The binder covers a surface near the N terminus of an FkbM family methyltransferase from Bacteroidota: a helical stretch where leucines lie among lysines and arginines, followed by a short strand and loop bearing two phenylalanines. The starting design, a 76-residue minibinder, meets this greasy, positively charged patch with four strands and two helices.

Target sequence: MQHQPARNSKLSKLRRLLKNFTPDNLRYSEFSFAQEGEDMILRRFVGKKTDGFFVDIGAHHPIRFSNTYRFYLDGWRGINVDAMPGSMLPFQKKRPRDINLEVPVSDKKEVLKFYIFNEPALNTFSEKEARAKDGKNNYKITDVKELQTVTLEDILHEHLPAGQQIDFMSVDVEGLDLQVLQSNNWEKYRPEYLLVEDLMSDVSDSLEGPLYKFLQSKDYKLVARSYNTAFYHDNRK

Starting binder sequence: MSELEELLGGPRVYVRLNDRGDSRSVQFLLDDRGHPYADVLTVVDGRPETERFSVDDPEDLAELRRIAQEFLDRFR

Here is the predicted structure of the unmutated complex.
């Protein structure tokens, strides 16, 4: 059957606009899915490994703005964790090789209120941050749920395969990053690289913050930074 | 793993249109319903023009997936 031209005039226009994307223009491209190119920066550290293991705390979406999806496509697998009800359905569909966990992570096991916004990226266990954002820029709390938390140590104890090296861990849980990091057993579970959101306005301020001080106390060295993400390397390696 | 699924993850693809610095870029994405769409940015004489190509009819959605697959085939 001959290929019929698109009947929709909009799709015909798309085809015309795409004519400029020739094989010669595209042959050296790579796809990046992370918000700030964190996946490309990570590849510089971990190389062209195809069997690595990641841990993603606050994973949110299996593809969009993902620090891990590039590696999944390369053959990697890992643990993806997000607290949002329903968040693991897309992961189960798109990331079946991974361990996908719908559970809130915190510094201790407790029942916490989880504040759900009309913008899921703002969802948080922090009442203070939720109140500060409610009613601003059309953001609004739409639901409050009570969820049982677990610690990062408990997740890794239960789900990390025996003897598995964690090549990198990414933590982005909006206002609870330090608490999540404090809930790990750093003598037992040491990712080689660690990515943490760090919204300091100046690199010098990063070296003075509680996040940097905590990770330094666990023998991690700050080795790179994108706009909002700090990259740490295990100094015991 | 399908390379089409990778493309529909929304990576930005950029080309130059000429030696004068004019350019075009495209992103293929999935909306909240899992429907594909494309965003195209064209810059001519420093003037950007953005257009979103989205459709709702099942036959048009299938055609957009074919367009994305044909685009992907150029990476061989």
């Amino acid at each position: 059957m001959q290929h019929q031209p698109a009947r929709n005039s909009k799709l015909s226009k798309l085809r015309r606009l795409l004519k400029n994307f020739t094989p010669d223009n595209l042959r050296y491209s790579e796809f990046s899915f992370a918000q700030e190119g964190e996946d490309m920066i990570l590849r510089r550290f971990v190389g062209k490994k195809t069997d690595g293991f990641f841990v993603d705390i606050g994973a949110h979406h299996p593809i969009r703005f993902s620090n891990t999806y590039r590696f999944y496509l390369d053959g990697w697998r890992g643990i993806n964790v997000d607290a949002m009800p329903g968040s693991m359905l897309p992961f189960q569909k798109k990331r079946p090789r991974d361990i996908n966990l719908e559970v809130p992570v915190s510094d201790k096991k407790e029942v916490l209120k989880f504040y759900i916004f009309n913008e899921p990226a703002l969802n948080t266990f922090s009442e203070k941050e939720a109140r500060a954002k409610d009613g601003k820029n059309n953001y609004k709390i739409t639901d409050v749920k009570e969820l049982q938390t677990v610690t990062l140590e408990d997740i890794l104890h239960e789900h990390l395969p025996a003897g598995q090296q964690i090549d990198f861990m990414s933590v982005d849980v909006e206002g609870l990053d330090l608490q999540v990091l404090q809930s790990n057993n750093w003598e037992k579970y040491r990712p080689e690289y660690l990515l943490v959101e760090d919204l300091m306005s100046d690199v010098s301020d990063s070296l003075e913050g509680p996040l940097y001080k905590f990770l330094q106390s666990k023998d991690y060295k700050l080795v790179a930074r994108s706009y909002n993400t700090a990259f740490y390397h295990d100094n015991r390696k | 793993m399908s390379e089409l699924e990778e493309l529909l993850g929304g990576p930005r693809v950029y080309v130059r249109l000429n030696d004068r610095g004019d350019s075009r870029s495209v992103q293929f994405l999935l909306d909240d319903r899992g429907h594909p769409y494309a965003d195209v940015l064209t810059v001519v004489d420093g003037r950007p023009e953005t257009e979103r190509f989205s459709v709702d009819d099942p036959e048009d959605l299938a055609e957009l997936r074919r367009i994305a697959q044909e685009f992907l085939d150029r990476f061989r």

Every structure and binding outcome here is a computational prediction, not a measurement.

At the outset, the binder's Val13, Val15 and Val26 gather around target Phe21, while its Phe53 lies against target Leu14 and Leu17. The binder's second helix runs along target Leu11, Arg15 and Leu18, and its first reaches target Phe31.

## Variant 1: R12M+Y14R+Q27R

All three edits fall in the binder's sheet, where Arg12 and Gln27 have no lasting contact with the target and Tyr14 only grazes target Phe21. With these edits, the binder's predicted hold on the target tightens, and this variant becomes the current lead.

Met12 forms a backbone hydrogen bond with target Ser32, as paired strands do. Arg27 hydrogen-bonds to the backbone of target Ala34 and Gln35 and rests on target Phe65, while Arg14 still just brushes target Phe21. The binder's Leu29, Leu30 and Tyr37 also pick up target Arg64. The wider footprint probably explains the gain, though no single edit can take the credit.

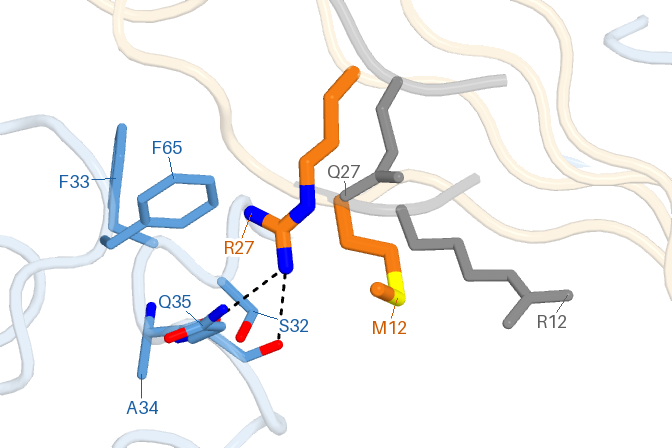
Q27R and R12M beside target Ser32, Ala34, Gln35 and Phe65, with old side chains gray, new ones orange and target residues blue. The close-ups each come from a single predicted structure, whose polar contacts are dashed; the text counts only contacts that most of the models share.

## Variant 2: L8A+R16P+L61Q

The binder's Leu8, Arg16 and Leu61 sit in its first helix, first strand and second helix, and none steadily touches the target. As far as predicted binding goes, the combination is detrimental, and it is dropped.

Pro16 now rests on target Tyr28, Ala8 grazes target Arg64, and Gln61 stays clear. Binder Arg14 gains bonds to target Glu30, but binder Arg27 loses its bond to target Gln35. Proline may distort the strand, or the leucines may support the fold; these edits cannot be separated.

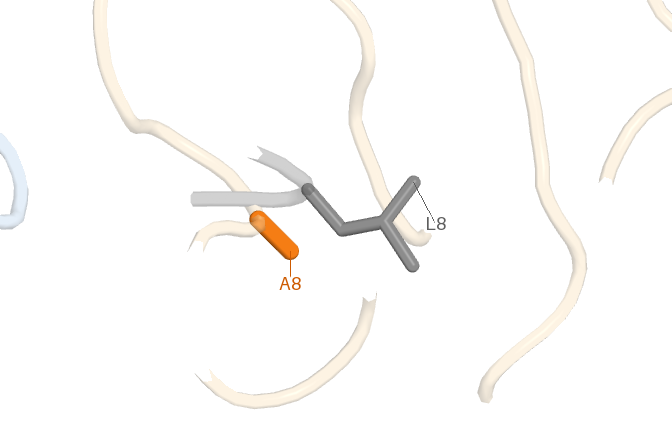
L8A, with the old binder laid onto the new pose and no target residue near enough to draw.

## Variant 3: G9D+E59A+R65T

Binder Gly9, in a loop, skims target Phe33, Ile63, Arg64 and Phe65. In the binder's second helix, Glu59 forms a salt bridge with target Arg7, while Arg65 has no steady partner. With these edits, the modelled association seems to deteriorate, so the current lead stays.

Asp9 makes only glancing contact with target His61, Ile63 and Arg64, Ala59 gives up the salt bridge, and Thr65 remains unengaged. Losing a charge pair without forming one at the new aspartate may contribute.

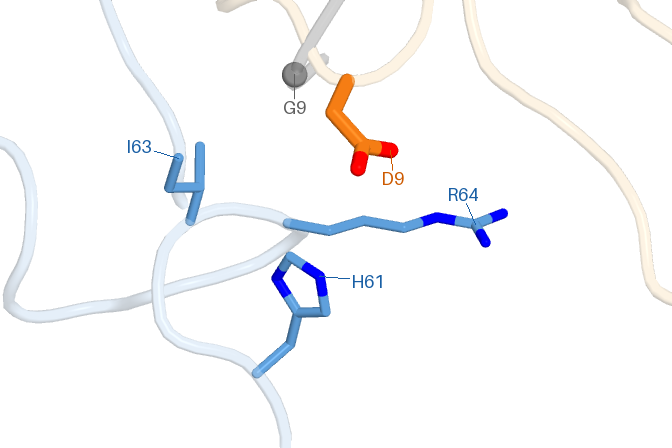
G9D near target His61, Ile63 and Arg64.

## Variant 4: M1V+E6K+L7M

At the binder's N terminus, Met1 brushes target Lys94, Glu6 lies against target Phe31 and Leu73, and Leu7 shares that phenylalanine. Following these edits, the complex shows impaired binding in the prediction, and they are not kept.

None of the new residues holds a steady contact, and the bridge from binder Glu5 to target Lys94 disappears. The first helix appears to disengage, plausibly because a lysine is unwelcome near the target's Arg70 and Lys94, although the other edits may share the blame.

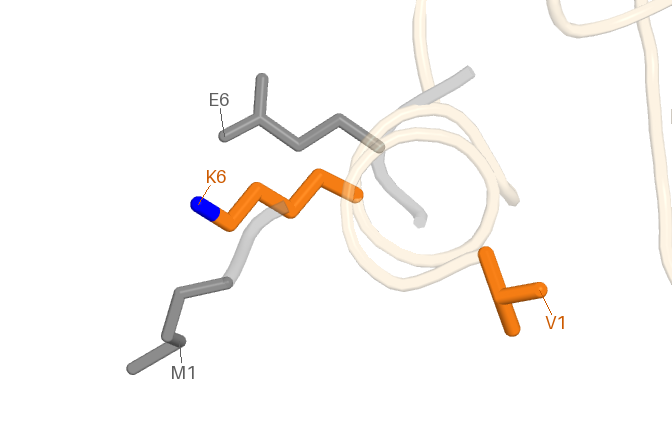
E6K and M1V, with the old binder laid onto the new pose and no target residue within drawing range.

## Variant 5: L17E

Binder Leu17, in the loop after the first strand, leans on target Asn20. Introduced into the current lead, L17E produces essentially no net change in predicted binding, and the leucine is retained.

Glutamate leans on the same asparagine, although binder Arg24 loses its hydrogen bond there. This contact with a polar residue apparently does not require a hydrophobic side chain.

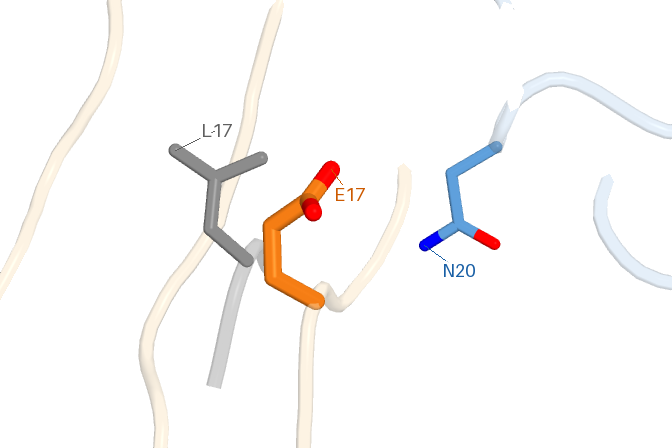
L17E next to target Asn20.

## Variant 6: V13W

Val13, on the binder's first strand, sits against target Phe21. Basically, V13W pushes predicted binding sharply downward, and it is discarded.

No reliable pose emerges, so there are no new contacts to read. The likely trouble is size: valine suits a strand and fits compactly against the aromatic ring, whereas an indole probably finds no room.

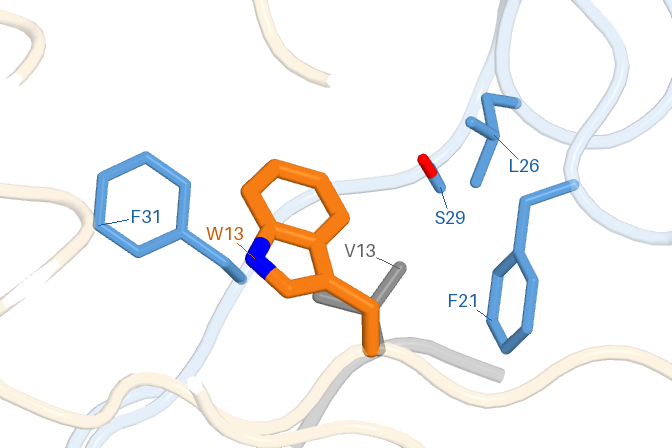
V13W with target Phe21, Leu26, Ser29 and Phe31.

## Variant 7: G9D+L29G+V55A

Binder Gly9 lightly touches the target loop around Arg64, and binder Leu29, on the second strand, rests on that arginine. Val55, in a binder loop, meets target Leu11. With these edits, the computed hold on the target loosens greatly, and the current lead stands.

Asp9 forms a salt bridge with target Arg64, but Gly29 and Ala55 lose their contacts, and the binder's Leu30 and Tyr37 no longer hydrogen-bond to the arginine. Trimming two hydrophobic side chains, while putting a flexible glycine in a strand, probably costs more than the bridge returns.

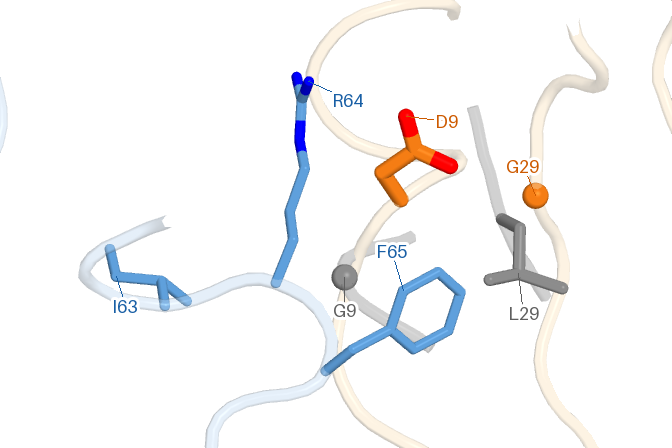
G9D and L29G beside target Ile63, Arg64 and Phe65.

## Variant 8: E6K+S25D+E63K

Binder Glu6 contacts target Phe31 and Leu73, and Ser25, on the binder's second strand, grazes target Phe21. Binder Glu63 lies on target Leu11 and pairs with target Arg15. For predicted binding, this set is severely detrimental, and it is left behind.

The binder cannot be placed with confidence. Turning two acids into lysines against such a basic surface suggests repulsion, though a cost from Asp25 cannot be excluded.

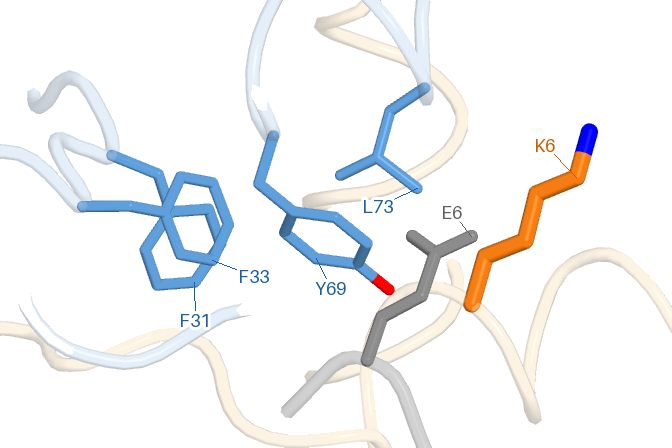
E6K with target Phe31, Phe33, Tyr69 and Leu73.

## Variant 9: G9D

Here the only edit is at binder Gly9, which skims target Phe33, Ile63, Arg64 and Phe65. With G9D, the predicted association seems to improve greatly, and this variant becomes the current lead.

Asp9 lies against target Arg64 and forms a salt bridge with it, and the pose shifts. Binder Glu6 takes over from Glu5 in pairing with target Lys94, binder Leu7 reaches target Phe33, and binder Met12 meets target Met40. The binder's Arg27 and Leu29 give up their packing against target Phe65 and Arg64, respectively. The carboxylate probably anchors a better overall seating. Since G9D helps alone, the losses in variants 3 and 7 point to its companion edits.

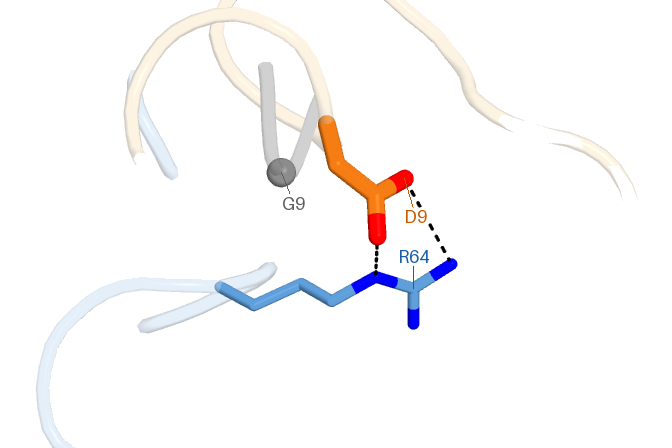
G9D and target Arg64, with the old binder laid onto the new pose.

## Variant 10: V55M

In the current lead's pose, binder Val55 only brushes target Leu14. Following V55M, the modelled complex shows badly impaired binding, so valine stays.

Met55 reaches target Lys10 and Leu11, but the binder moves, separating its Asp9 from target Arg64 and its Leu7 from target Phe33. The longer side chain seems to win local contact at the expense of more valuable ones elsewhere.

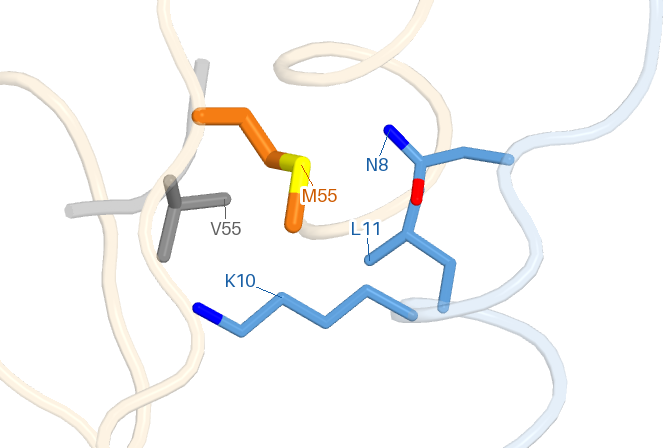
V55M near target Asn8, Lys10 and Leu11, with the old binder laid onto the new pose.

## Variant 11: G10L+L29I+R66V

Gly10, opening the binder's first strand, lightly touches target Phe33, Arg64 and Phe65. Binder Leu29 grazes target Phe65, and Arg66, in the binder's second helix, hydrogen-bonds to the backbone of target Phe21. Introduced into the current lead, these edits produce a large loss in predicted binding and are set aside.

Leu10 and Ile29 find no steady partner, and Val66 merely skims target Arg15. The pose shifts, costing the binder's Glu6, Leu7 and Met12 their recently gained contacts. Valine cannot replace arginine's side-chain hydrogen bond, and leucine may crowd the space glycine left open; either could contribute.

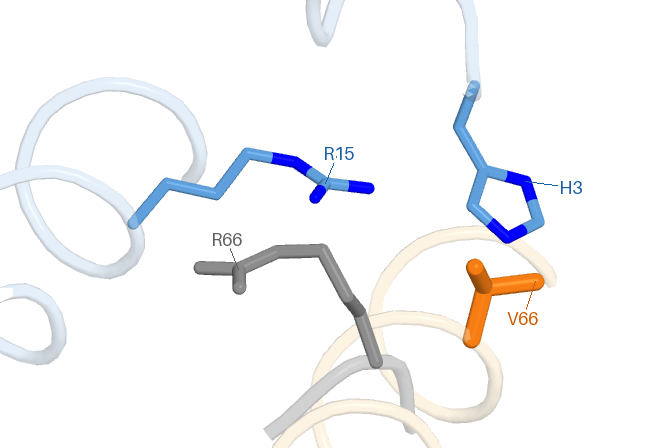
R66V near target His3 and Arg15, with the old binder laid onto the new pose.

## Variant 12: R27G

Binder Arg27 hydrogen-bonds to the backbone of target Ala34 and Gln35 and lies along the latter. Put simply, R27G drives computed binding steeply downward, and the arginine is kept.

Gly27 scarcely reaches target Arg64. In the altered pose, binder Asp9 stops packing against that arginine and pairs with target Lys94. The long side chain at position 27 probably fastens the sheet to the target loop, though glycine may also weaken the strand itself.

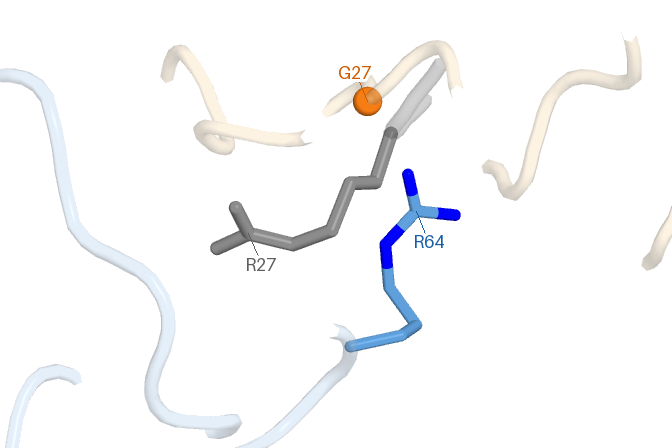
R27G and target Arg64, with the old binder laid onto the new pose.

## Variant 13: P11N+F71Y+R74Q

The binder's Pro11, on the first strand, and Phe71, on the second helix, both contact target Phe31 and Phe33, with Phe71 also meeting target Leu73. Binder Arg74 hydrogen-bonds to the backbone of target Leu26, Arg27 and Ser29, close to the like charge of target Arg70. With these edits, the expected hold on the target loosens drastically, and none is carried forward.

There is no trustworthy pose to inspect. Asparagine and tyrosine bring polar groups into a hydrophobic cluster, and glutamine lacks arginine's reach, so any of the three could be responsible.

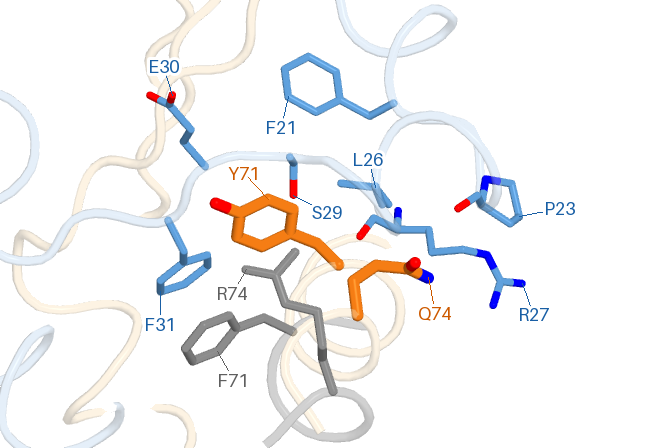
R74Q and F71Y near target Leu26, Arg27, Ser29 and Phe31, with the variant laid onto the earlier design's pose.

## Variant 14: D60F

Asp60, early in the binder's second helix, hydrogen-bonds to target Ser12, touches target Leu14 and forms a salt bridge with target Arg15. As far as modelled binding goes, D60F is strongly detrimental, and the current lead is unchanged.

Phe60 settles against target Arg7 and Leu11 instead, and the binder shifts, breaking the bridge between its Asp9 and target Arg64. A phenyl ring can make neither of aspartate's polar interactions, which probably help set the register of the helix.

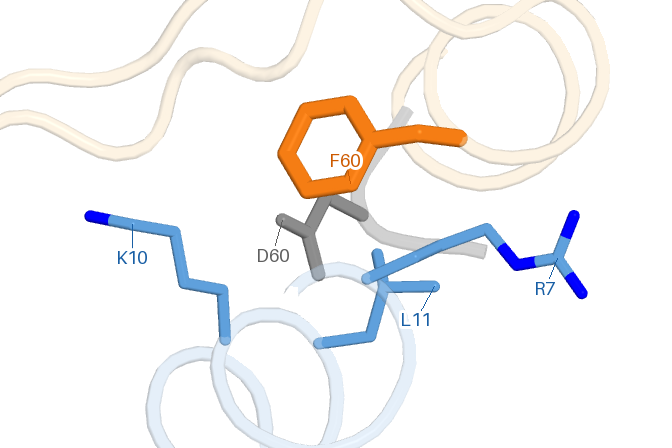
D60F beside target Arg7, Lys10 and Leu11, with the old binder laid onto the new pose.

## Variant 15: I67L

Ile67, midway along the binder's second helix, rests on target Phe21 and Leu26. In short, I67L pushes predicted binding far downward, and isoleucine remains.

Leu67 contacts target Leu14 and Arg15, as isoleucine did in the starting design, while the binder's Leu7 and Met12 lose target Phe33 and Met40. The two side chains are isomers, so shape is the likely cause: branching near the backbone may favor the current lead's seating.

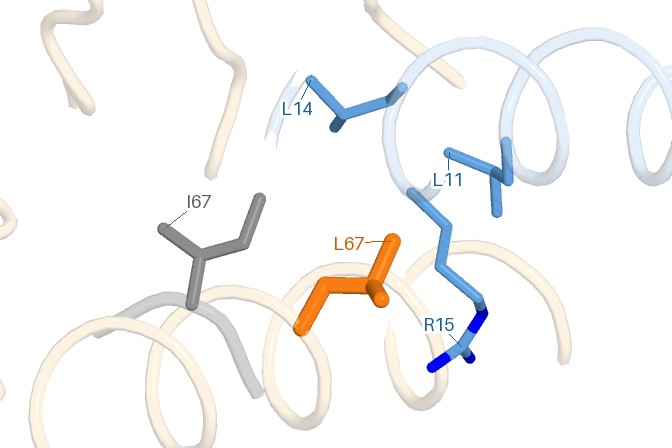
I67L with target Leu11, Leu14 and Arg15, the old binder laid onto the new pose.

## The resulting design

The best design overall is variant 9, carrying R12M+Y14R+Q27R and G9D. It is predicted to bind far better than the start, with a confidently modelled interface.

Final binder sequence: MSELEELLDGPMVRVRLNDRGDSRSVRFLLDDRGHPYADVLTVVDGRPETERFSVDDPEDLAELRRIAQEFLDRFR

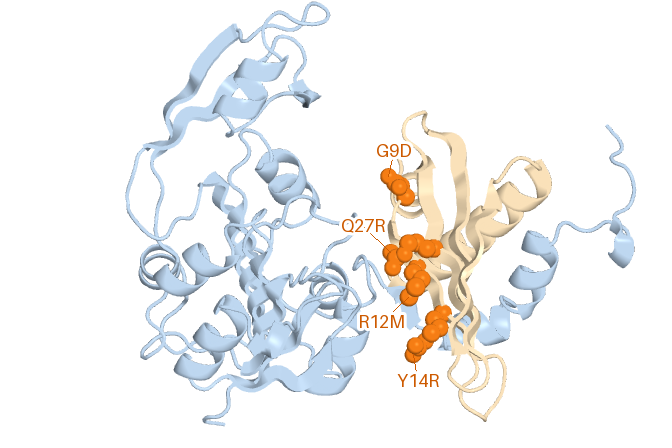
The whole final complex, with the target pale blue, the binder pale orange and side chains that differ from the start as orange spheres.

The predictions favor a closely fitted hydrophobic center. Binder Val13 and Ile67 sit on target Phe21, and neither tolerates the one substitution tried there. The binder's Pro11 and Phe71 cover target Phe31 and Phe33, though their importance is tested only within a combined variant.

Around that center, they favor acids facing the target's arginines, especially binder Asp9 at target Arg64 and binder Asp60 at target Arg15. They also favor an arginine at binder position 27 to reach the backbone of target Ala34 and Gln35. The binder's Met12 and Arg14 pair with the target strand at Ser32 and Glu30, although their separate contributions are unknown. Binder position 17 accepts either leucine or glutamate.

The predictions argue against extra bulk at binder positions 13, 55 and 60 and, less directly, against lysines replacing interface acids or new glycines and prolines in the strands. An added local contact seems worthwhile only if the binder stays seated on the target's Phe21, Phe33 and Arg64.